# Two helices on the Polycomb protein SCMH1-like: a review of the interface

The surface covered here is a largely greasy patch of helix on the target, rich in leucine and methionine, with a tryptophan and a proline on it. Loops border it, and a pair of charged residues sits at one side. The target is the Polycomb protein SCMH1-like, from Bilateria, and the sequence shown may be one domain of it. Polycomb proteins are best known for helping to keep genes silent. The binder is a 68-residue minibinder that lays two helices across the patch.

Everything said here about structure and binding is a reasonable guess from a structure prediction model; none of it was measured.

Target sequence: MRKPVPQKALEWKDARRIKHARSGRPSRVPSQYQGHFSWDKYLKETGASSAPSSCFRQSLTPPLNEFKAGMKLEAQDPRNTTSTCIATVVGLTGSRLRLRLDGSDNKNDFWRLVDSSEIQPIGNCEKSGGMLQPPLGFRLNASSWPMFLLKTLNGAEMAPSRIFHKQEPPAPEQNSFQVGMKLEAVDRKNPHFICPATAGALRGVEVLVTFDGWRGAFDYYCRYDSRDIFPVGWCALTGDNLQSPGTKG

Starting binder: MSVKERIIIGFLISLLEQMKETDDPEEKKDLIKQFEEIIKFTKENGLMQGYKEILKILEKIFEKLKKQ

Predicted starting complex, target first:
Amino acid sequence: MRKPVPQKALEWKDARRIKHARSGRPSRVPSQYQGHFSWDKYLKETGASSAPSSCFRQSLTPPLNEFKAGMKLEAQDPRNTTSTCIATVVGLTGSRLRLRLDGSDNKNDFWRLVDSSEIQPIGNCEKSGGMLQPPLGFRLNASSWPMFLLKTLNGAEMAPSRIFHKQEPPAPEQNSFQVGMKLEAVDRKNPHFICPATAGALRGVEVLVTFDGWRGAFDYYCRYDSRDIFPVGWCALTGDNLQSPGTKG
Amino acid sequence: MSVKERIIIGFLISLLEQMKETDDPEEKKDLIKQFEEIIKFTKENGLMQGYKEILKILEKIFEKLKKQ
């Protein structure tokens, strides 16, 4: 006999809800957070504290994002960090850019904060005595790169130098996280998403990022000064999209 | 000089340096093709119009190296 389809298929439009408990008790967490997640309410209900802003390597005032889709810039290749490539802004959210290396496919897009030192205006590499390189996995042969680059830049909308930020925020002097503190973190498996998270463990200069309600599915260690972690309220301040906590306690 | 013009010059110089240093005839043939393609693109798109003297110098070096 086939198992019945779960009855709880109500209007969880992100479709991250998997199923409800067999005991017939609906999970409190999904009802509370569907479409209306509130840090204030969540912190009161859990009795948790948020990590202070001083724990993070993030600007106290969210960096202004003046980029537009279609603008081109220089970016370090995330798969070959000694190479500087041309990238196109293919998406924007809050203080983050979704970037695609020109000459690569759409399966290797990556996200950068607008104040990252890993992006620069076009011309920066040449001024430093370097040459722009094809991305890892460039879809043409290497001898085609100069002509590909020139054609790409011909008529391109280059991101103006003035919209770049000159410096990343300073790293905190030490790891001040404590186990149990709440934060916002990039889901490294789906880096478009920033999710509610908890400092689950400390390991010297590393913090275990645990995603609330996901039972360790996406947990990762990172340095305390990682640019993938943010104070509570970051998404609200920058206009990024904070996901609700998971429902699998 | 625009960023595009500086990049063009950088590629042309790099190709000339590689043509001078290579002992591989097939590599040299490929470098010649790349140089010629860049020059053609530059002229067809009206690039480097204020810098024709620089292009002439690079083309003279190119013809000299092509014959070696």

In the starting model, binder helix 1 ran past target residues Ile122, Glu126, Met131, Trp145, Pro146, Leu149, Leu150 and Leu153. Binder helix 2 covered Ser143, Met147, Leu150, Lys151 and Asn154. This design was the first reference. Each variant below was compared with the reference of its moment.

## The two phenylalanines and the patch beneath them

The first variant carried F41L. Binder Phe41, on helix 2, lay against target Met147, Leu150, Lys151 and Asn154. The change underperformed the reference in silico by a large margin, so Phe41 was kept. The model gave Leu41 no placement it was sure of. Leucine is also greasy, but it is smaller and lacks the flat aromatic ring, which probably left this site poorly filled.

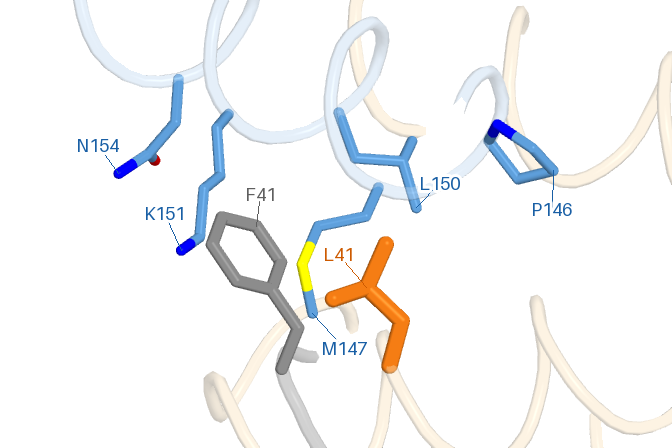
Close-up of F41L, with the old side chain in gray, the new one in orange and target residues Met147, Leu150, Lys151 and Asn154 among those in blue. Each close-up shows one of several predicted models, with close polar atoms joined by dashes; a bond that most other predictions lack is treated as absent in the text.

Next came F11H, on helix 1. Binder Phe11 touched target Met131, Trp145, Pro146 and Leu149. The predicted effect was neutral, and the reference stood. His11 kept Met131 and Leu149 but lost Trp145 and Pro146. Nearby, binder Ile7 picked up Leu132 and Leu153, Gln34 moved from Ser143 to Ser144, and Asn45 lost its hydrogen bond to Asn154. The new contacts of Ile7 may have offset some of the losses.

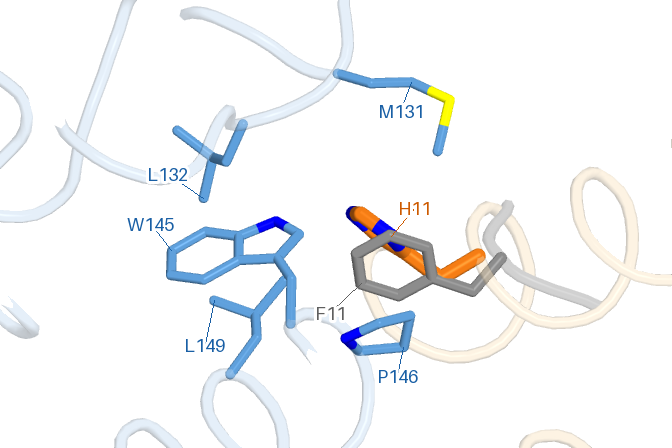
Close-up of F11H beside target residues Met131, Trp145, Pro146 and Leu149.

F41M returned to helix 2, where Phe41 still held its four target contacts. This variant was much less likely to bind, by the model, and was not carried forward. Yet Met41 still reached Met147, Leu150 and Lys151, losing only Asn154, while binder Ile7 gained Leu153. Methionine is long and greasy but not aromatic, so the ring itself may matter here.

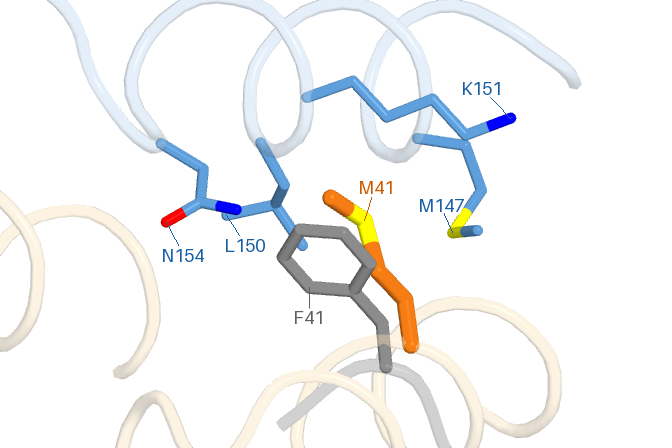
Close-up of F41M beside target residues Met147, Leu150, Lys151 and Asn154.

F11K put a lysine in place of Phe11, among Met131, Trp145, Pro146 and Leu149 of the target. It was expected to hurt badly, and the reference did not change. Lys11 had no settled position in the model. A likely reason is that a positive charge is poorly suited to such greasy surroundings.

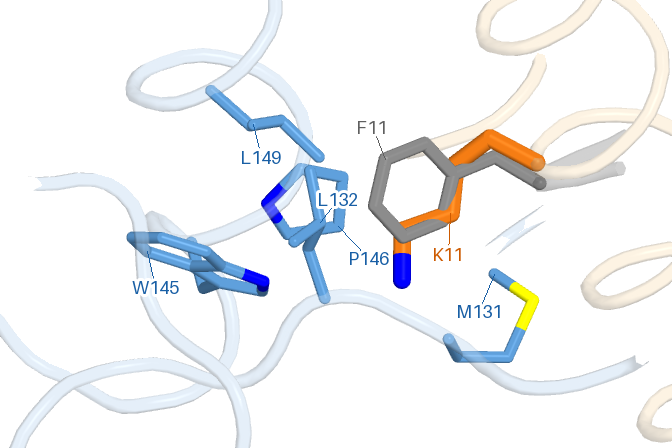
Close-up of F11K beside target residues Met131, Trp145, Pro146 and Leu149.

## Met147 and the Leu153 edge

E37V changed a helix 2 residue whose one listed partner was target Met147. The predicted effect was strongly negative, so Glu37 stayed. Val37 still touched Met147, which means the contacts do not explain the drop. On paper, a greasy side chain against methionine looks like a fair match.

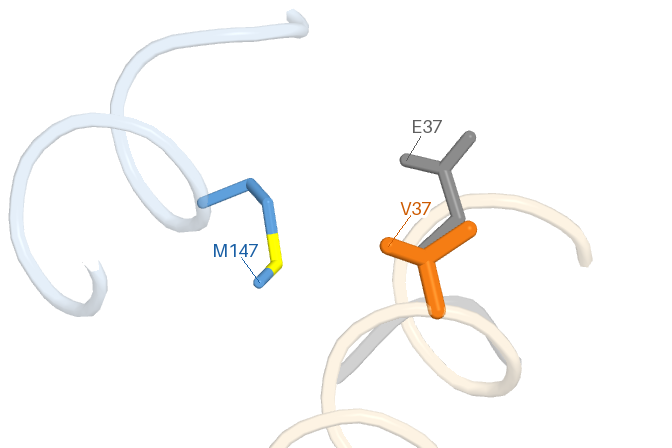
Close-up of E37V beside target residue Met147.

K4M worked near the start of helix 1, where binder Lys4 rested on target Leu153. This variant outperformed the reference in silico and became the new reference, so every later variant carried Met4. The methionine touched Leu150 and Asn154 as well as Leu153. An uncharged, greasy side chain probably suits the two leucines better than lysine does.

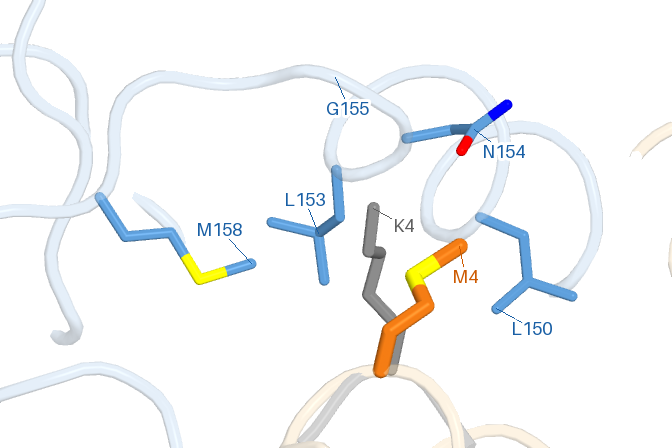
Close-up of K4M beside target residues Leu150, Leu153 and Asn154.

## The greasy center and its polar rim

I7R replaced a helix 1 isoleucine that sat close to target Leu132, Leu149, Leu150 and Leu153 with only marginal contact. The change was expected to hurt badly, and Ile7 was retained. Arg7 formed a salt bridge with target Glu126, and binder Phe11 gained Leu150. Against that, binder Ser14 lost Met131 and Asp30 lost its hydrogen bond to Ser143. The new salt bridge evidently did not make up for the change, perhaps because a charge had replaced a greasy side chain among leucines.

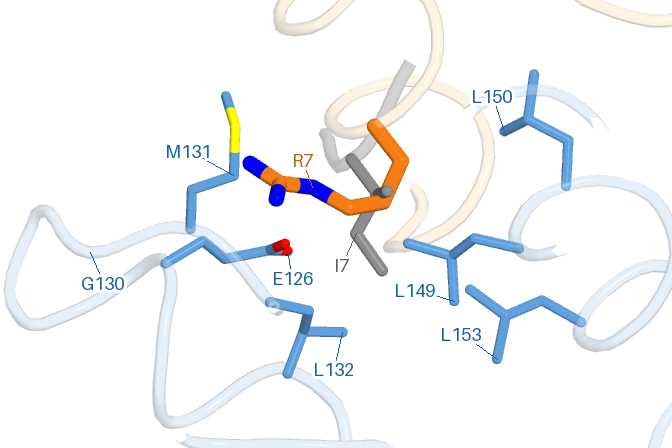
Close-up of I7R beside target residues Glu126, Leu132, Leu149, Leu150 and Leu153.

E37Q revisited Glu37, which in the current reference only grazed Met147. By the model, this variant was about as likely to bind as the reference, which remained in place. Gln37 made a somewhat fuller contact with Met147. Glutamine is close to glutamate in size and stays polar without the charge, so the negative charge itself appears to be dispensable here.

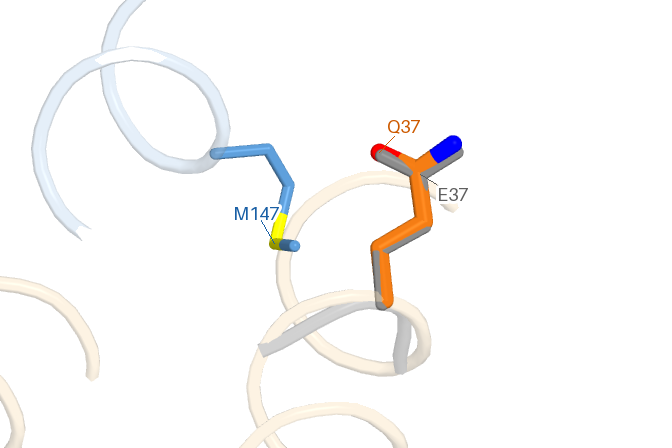
Close-up of E37Q beside target residue Met147.

Q34N shortened a helix 2 side chain that lay against target Ser143. There was no clear predicted gain or loss, and Gln34 stayed. The side chain of Asn34 made a hydrogen bond to the backbone of Ser143, while binder Asp30 lost its own hydrogen bond to that residue. One polar contact may simply have replaced another.

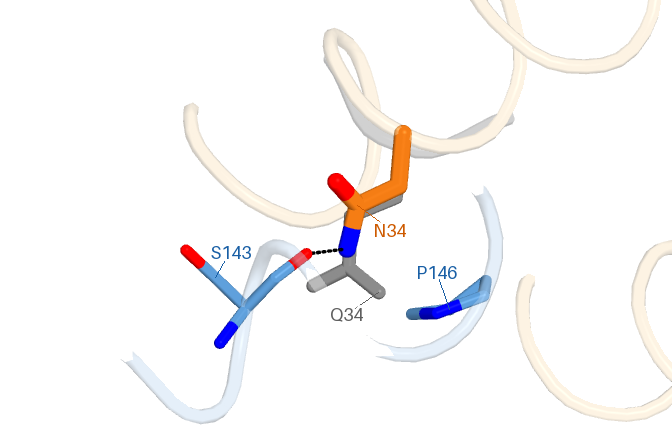
Close-up of Q34N beside target residues Ser143 and Pro146.

I38K placed a lysine on helix 2 where Ile38 had been lying against target Leu150. The variant underperformed by a wide margin in silico and was set aside. Lys38 touched Met147 instead of Leu150. Elsewhere, binder Phe11 exchanged Trp145 for Leu150, Ser14 lost Met131, and Asp30 lost its bond to Ser143. Putting a charge in a greasy spot is the plainest explanation.

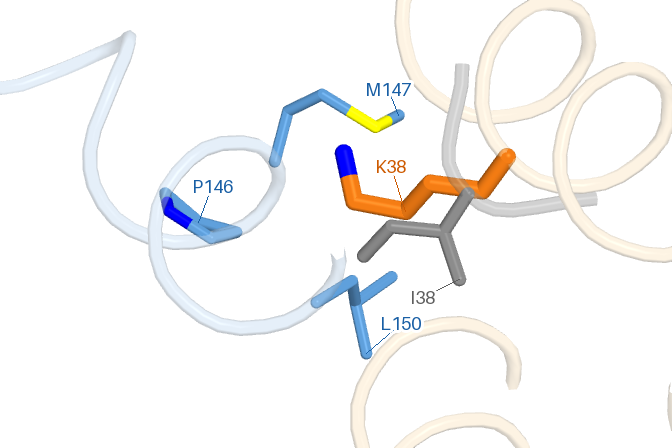
Close-up of I38K beside target residues Met147, Leu150 and Pro146.

## Trp145 and Asn154

F11Y added a hydroxyl group to the ring at position 11, which touched target Met131, Trp145, Pro146 and Leu149. The model expected neither help nor harm, so Phe11 remained. Tyr11 kept all four contacts and added hydrogen bonds to Trp145 and to the backbone of Leu132, while binder Asp30 lost its bond to Ser143. The added polar contacts brought no visible benefit; that loss may be part of the reason.

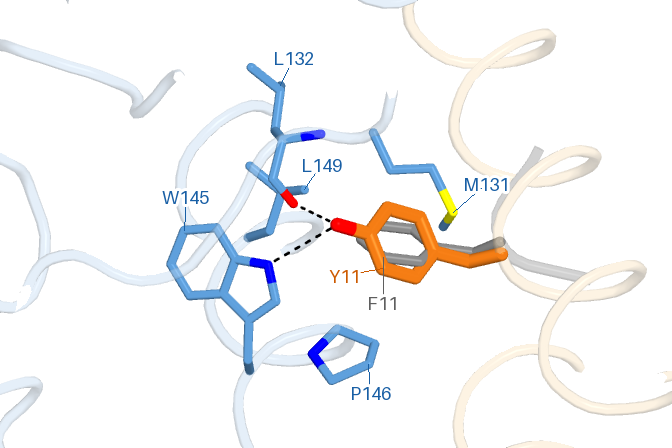
Close-up of F11Y beside target residues Met131, Leu132, Trp145, Pro146 and Leu149.

N45R altered the helix 2 residue that hydrogen-bonded to target Asn154. The predicted effect was close to nil, and the reference kept Asn45. Arg45 only skimmed Asn154, with no hydrogen bond. That bond therefore seems to have counted for little in the prediction.

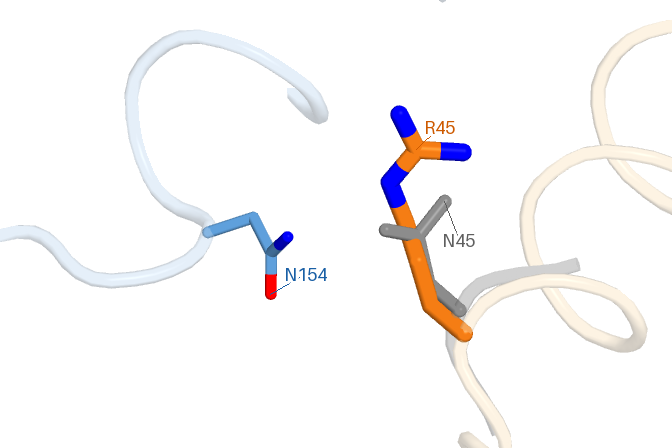
Close-up of N45R beside target residue Asn154.

## The Glu126 corner

R6K kept the positive charge at helix 1 position 6, where Arg6 touched target Glu126 and formed a salt bridge with it. The variant matched the reference in silico, and Arg6 stayed. Lys6 still touched Glu126, but the salt bridge was no longer seen. Both side chains carry the same charge, which may be why so little changed.

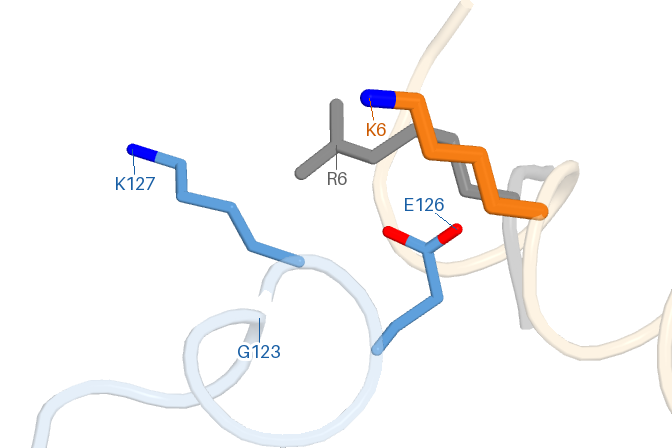
Close-up of R6K beside target residues Glu126, Lys127 and Gly123.

R6N removed that charge and shortened the side chain, with the same Glu126 contact and salt bridge at stake. Again the variant was about as likely to bind as the reference, by the model, and it was not adopted. Asn6 had no lasting contact with the target. The Arg6 salt bridge, then, probably adds little to the prediction.

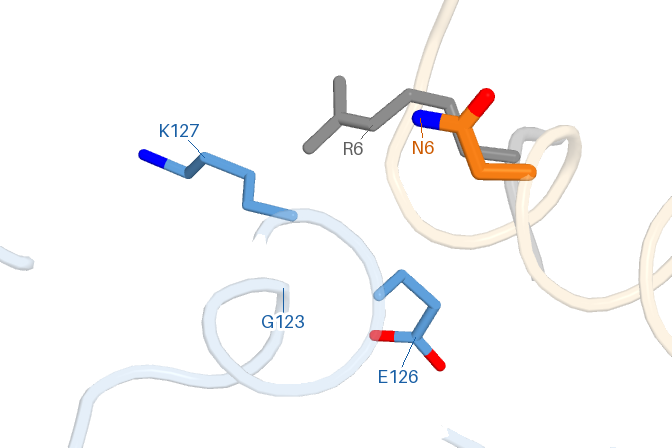
Close-up of R6N beside target residues Glu126, Lys127 and Gly123.

R6Q tried a longer neutral side chain in place of the same arginine and its salt bridge to Glu126. No meaningful predicted difference appeared, and the reference was unchanged. Gln6 came only loosely near Glu126, while binder Ile7 moved into contact with it. This agrees with the asparagine result: a charge at position 6 looks optional.

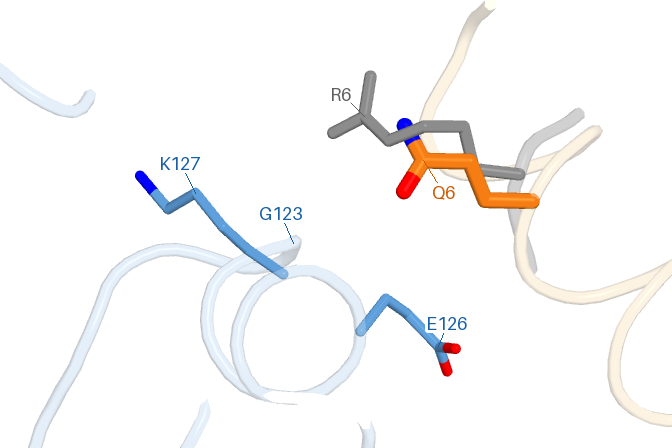
Close-up of R6Q beside target residues Glu126, Lys127 and Gly123.

## The phenylalanine sites again

F11S cut Phe11 down to a small polar side chain, with Met131, Trp145, Pro146 and Leu149 of the target all within the old residue's reach. The predicted effect was neutral, and Phe11 was kept. Ser11 had only a slight contact with Met131. Binder Ile7 gained Leu149, and Asp30 lost its bond to Ser143. The lost contacts would suggest a penalty, so the contacts do not fully explain this result.

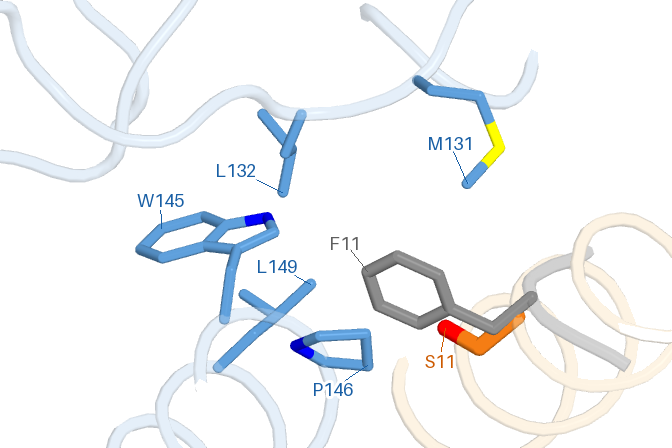
Close-up of F11S beside target residues Met131, Trp145, Pro146 and Leu149.

F41H kept an aromatic ring at position 41, where Phe41 covered Met147, Leu150, Lys151 and Asn154. It was expected to hurt, though less severely than leucine or methionine at this site, and Phe41 stayed. His41 held Met147 and Leu150 but lost Lys151 and Asn154. Its ring is smaller and more polar, which may explain the poorer fit.

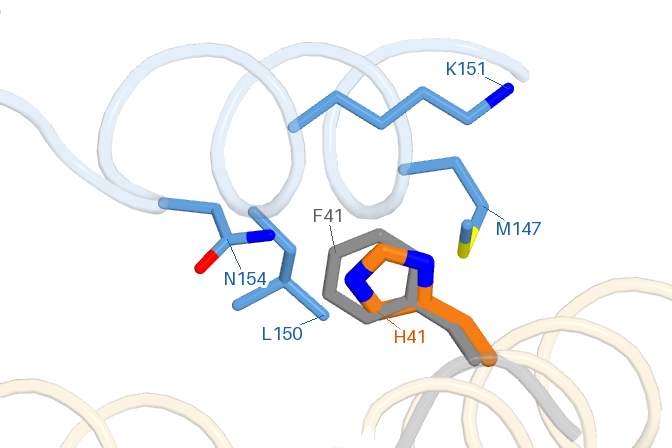
Close-up of F41H beside target residues Met147, Leu150, Lys151 and Asn154.

## The Gly129 to Met131 loop

G10Q gave a side chain to a helix 1 position that had none. Binder Gly10 had only a faint contact with target Met131. The change was expected to help, and the variant became the reference. Gln10 touched Glu126 and Met131, and its side chain hydrogen-bonded to the backbone of Gly130. A longer, polar side chain probably used a stretch of loop that glycine could not reach.

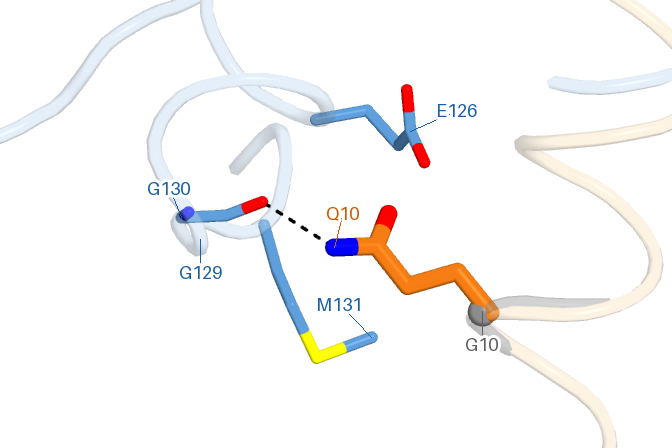
Close-up of G10Q beside target residues Glu126, Gly129, Gly130 and Met131.

## What this target wants from a binder

The best design overall was the starting binder with K4M+G10Q, and it was predicted to be far more likely to bind than the start. Each change helped when it was added, although G10Q was tested only with Met4 already present.

Final binder: MSVMERIIIQFLISLLEQMKETDDPEEKKDLIKQFEEIIKFTKENGLMQGYKEILKILEKIFEKLKKQ

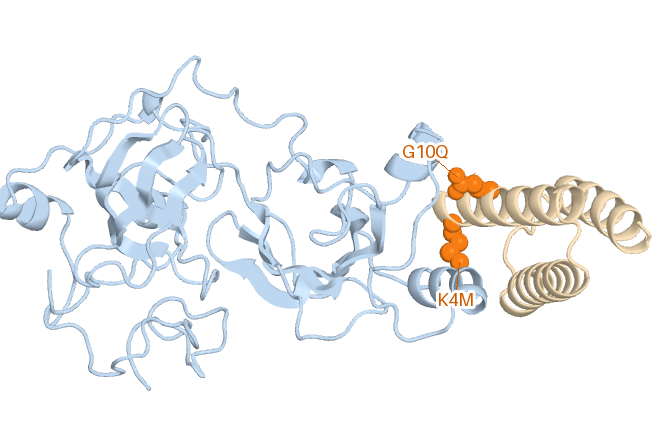
The whole final complex, with the target in pale blue, the binder in pale orange and the side chains that differ from the start as orange spheres.

The predictions favor a greasy core on both helices. Position 41 had the narrowest requirement: phenylalanine over Met147, Leu150, Lys151 and Asn154, with leucine, methionine and histidine all predicted to be worse. Positions 7 and 38 favored isoleucine over the one charged replacement tried at each. Position 4 favored methionine over lysine beside Leu150 and Leu153.

Position 11 was more forgiving. Phenylalanine, tyrosine, histidine and serine scored alike in the model, while lysine was much worse, so the clearest lesson there is to avoid a positive charge.

At the rim, the predictions favored a long polar side chain at position 10, where glutamine could reach Glu126, Met131 and the Gly130 backbone. Position 37 accepted glutamate or glutamine but not valine, for reasons the contacts leave open. Positions 6, 34 and 45 tolerated every change tried, so their polar contacts look replaceable. The main thing to avoid is a charge set among the leucines, even when, as with Arg7, it finds a salt bridge.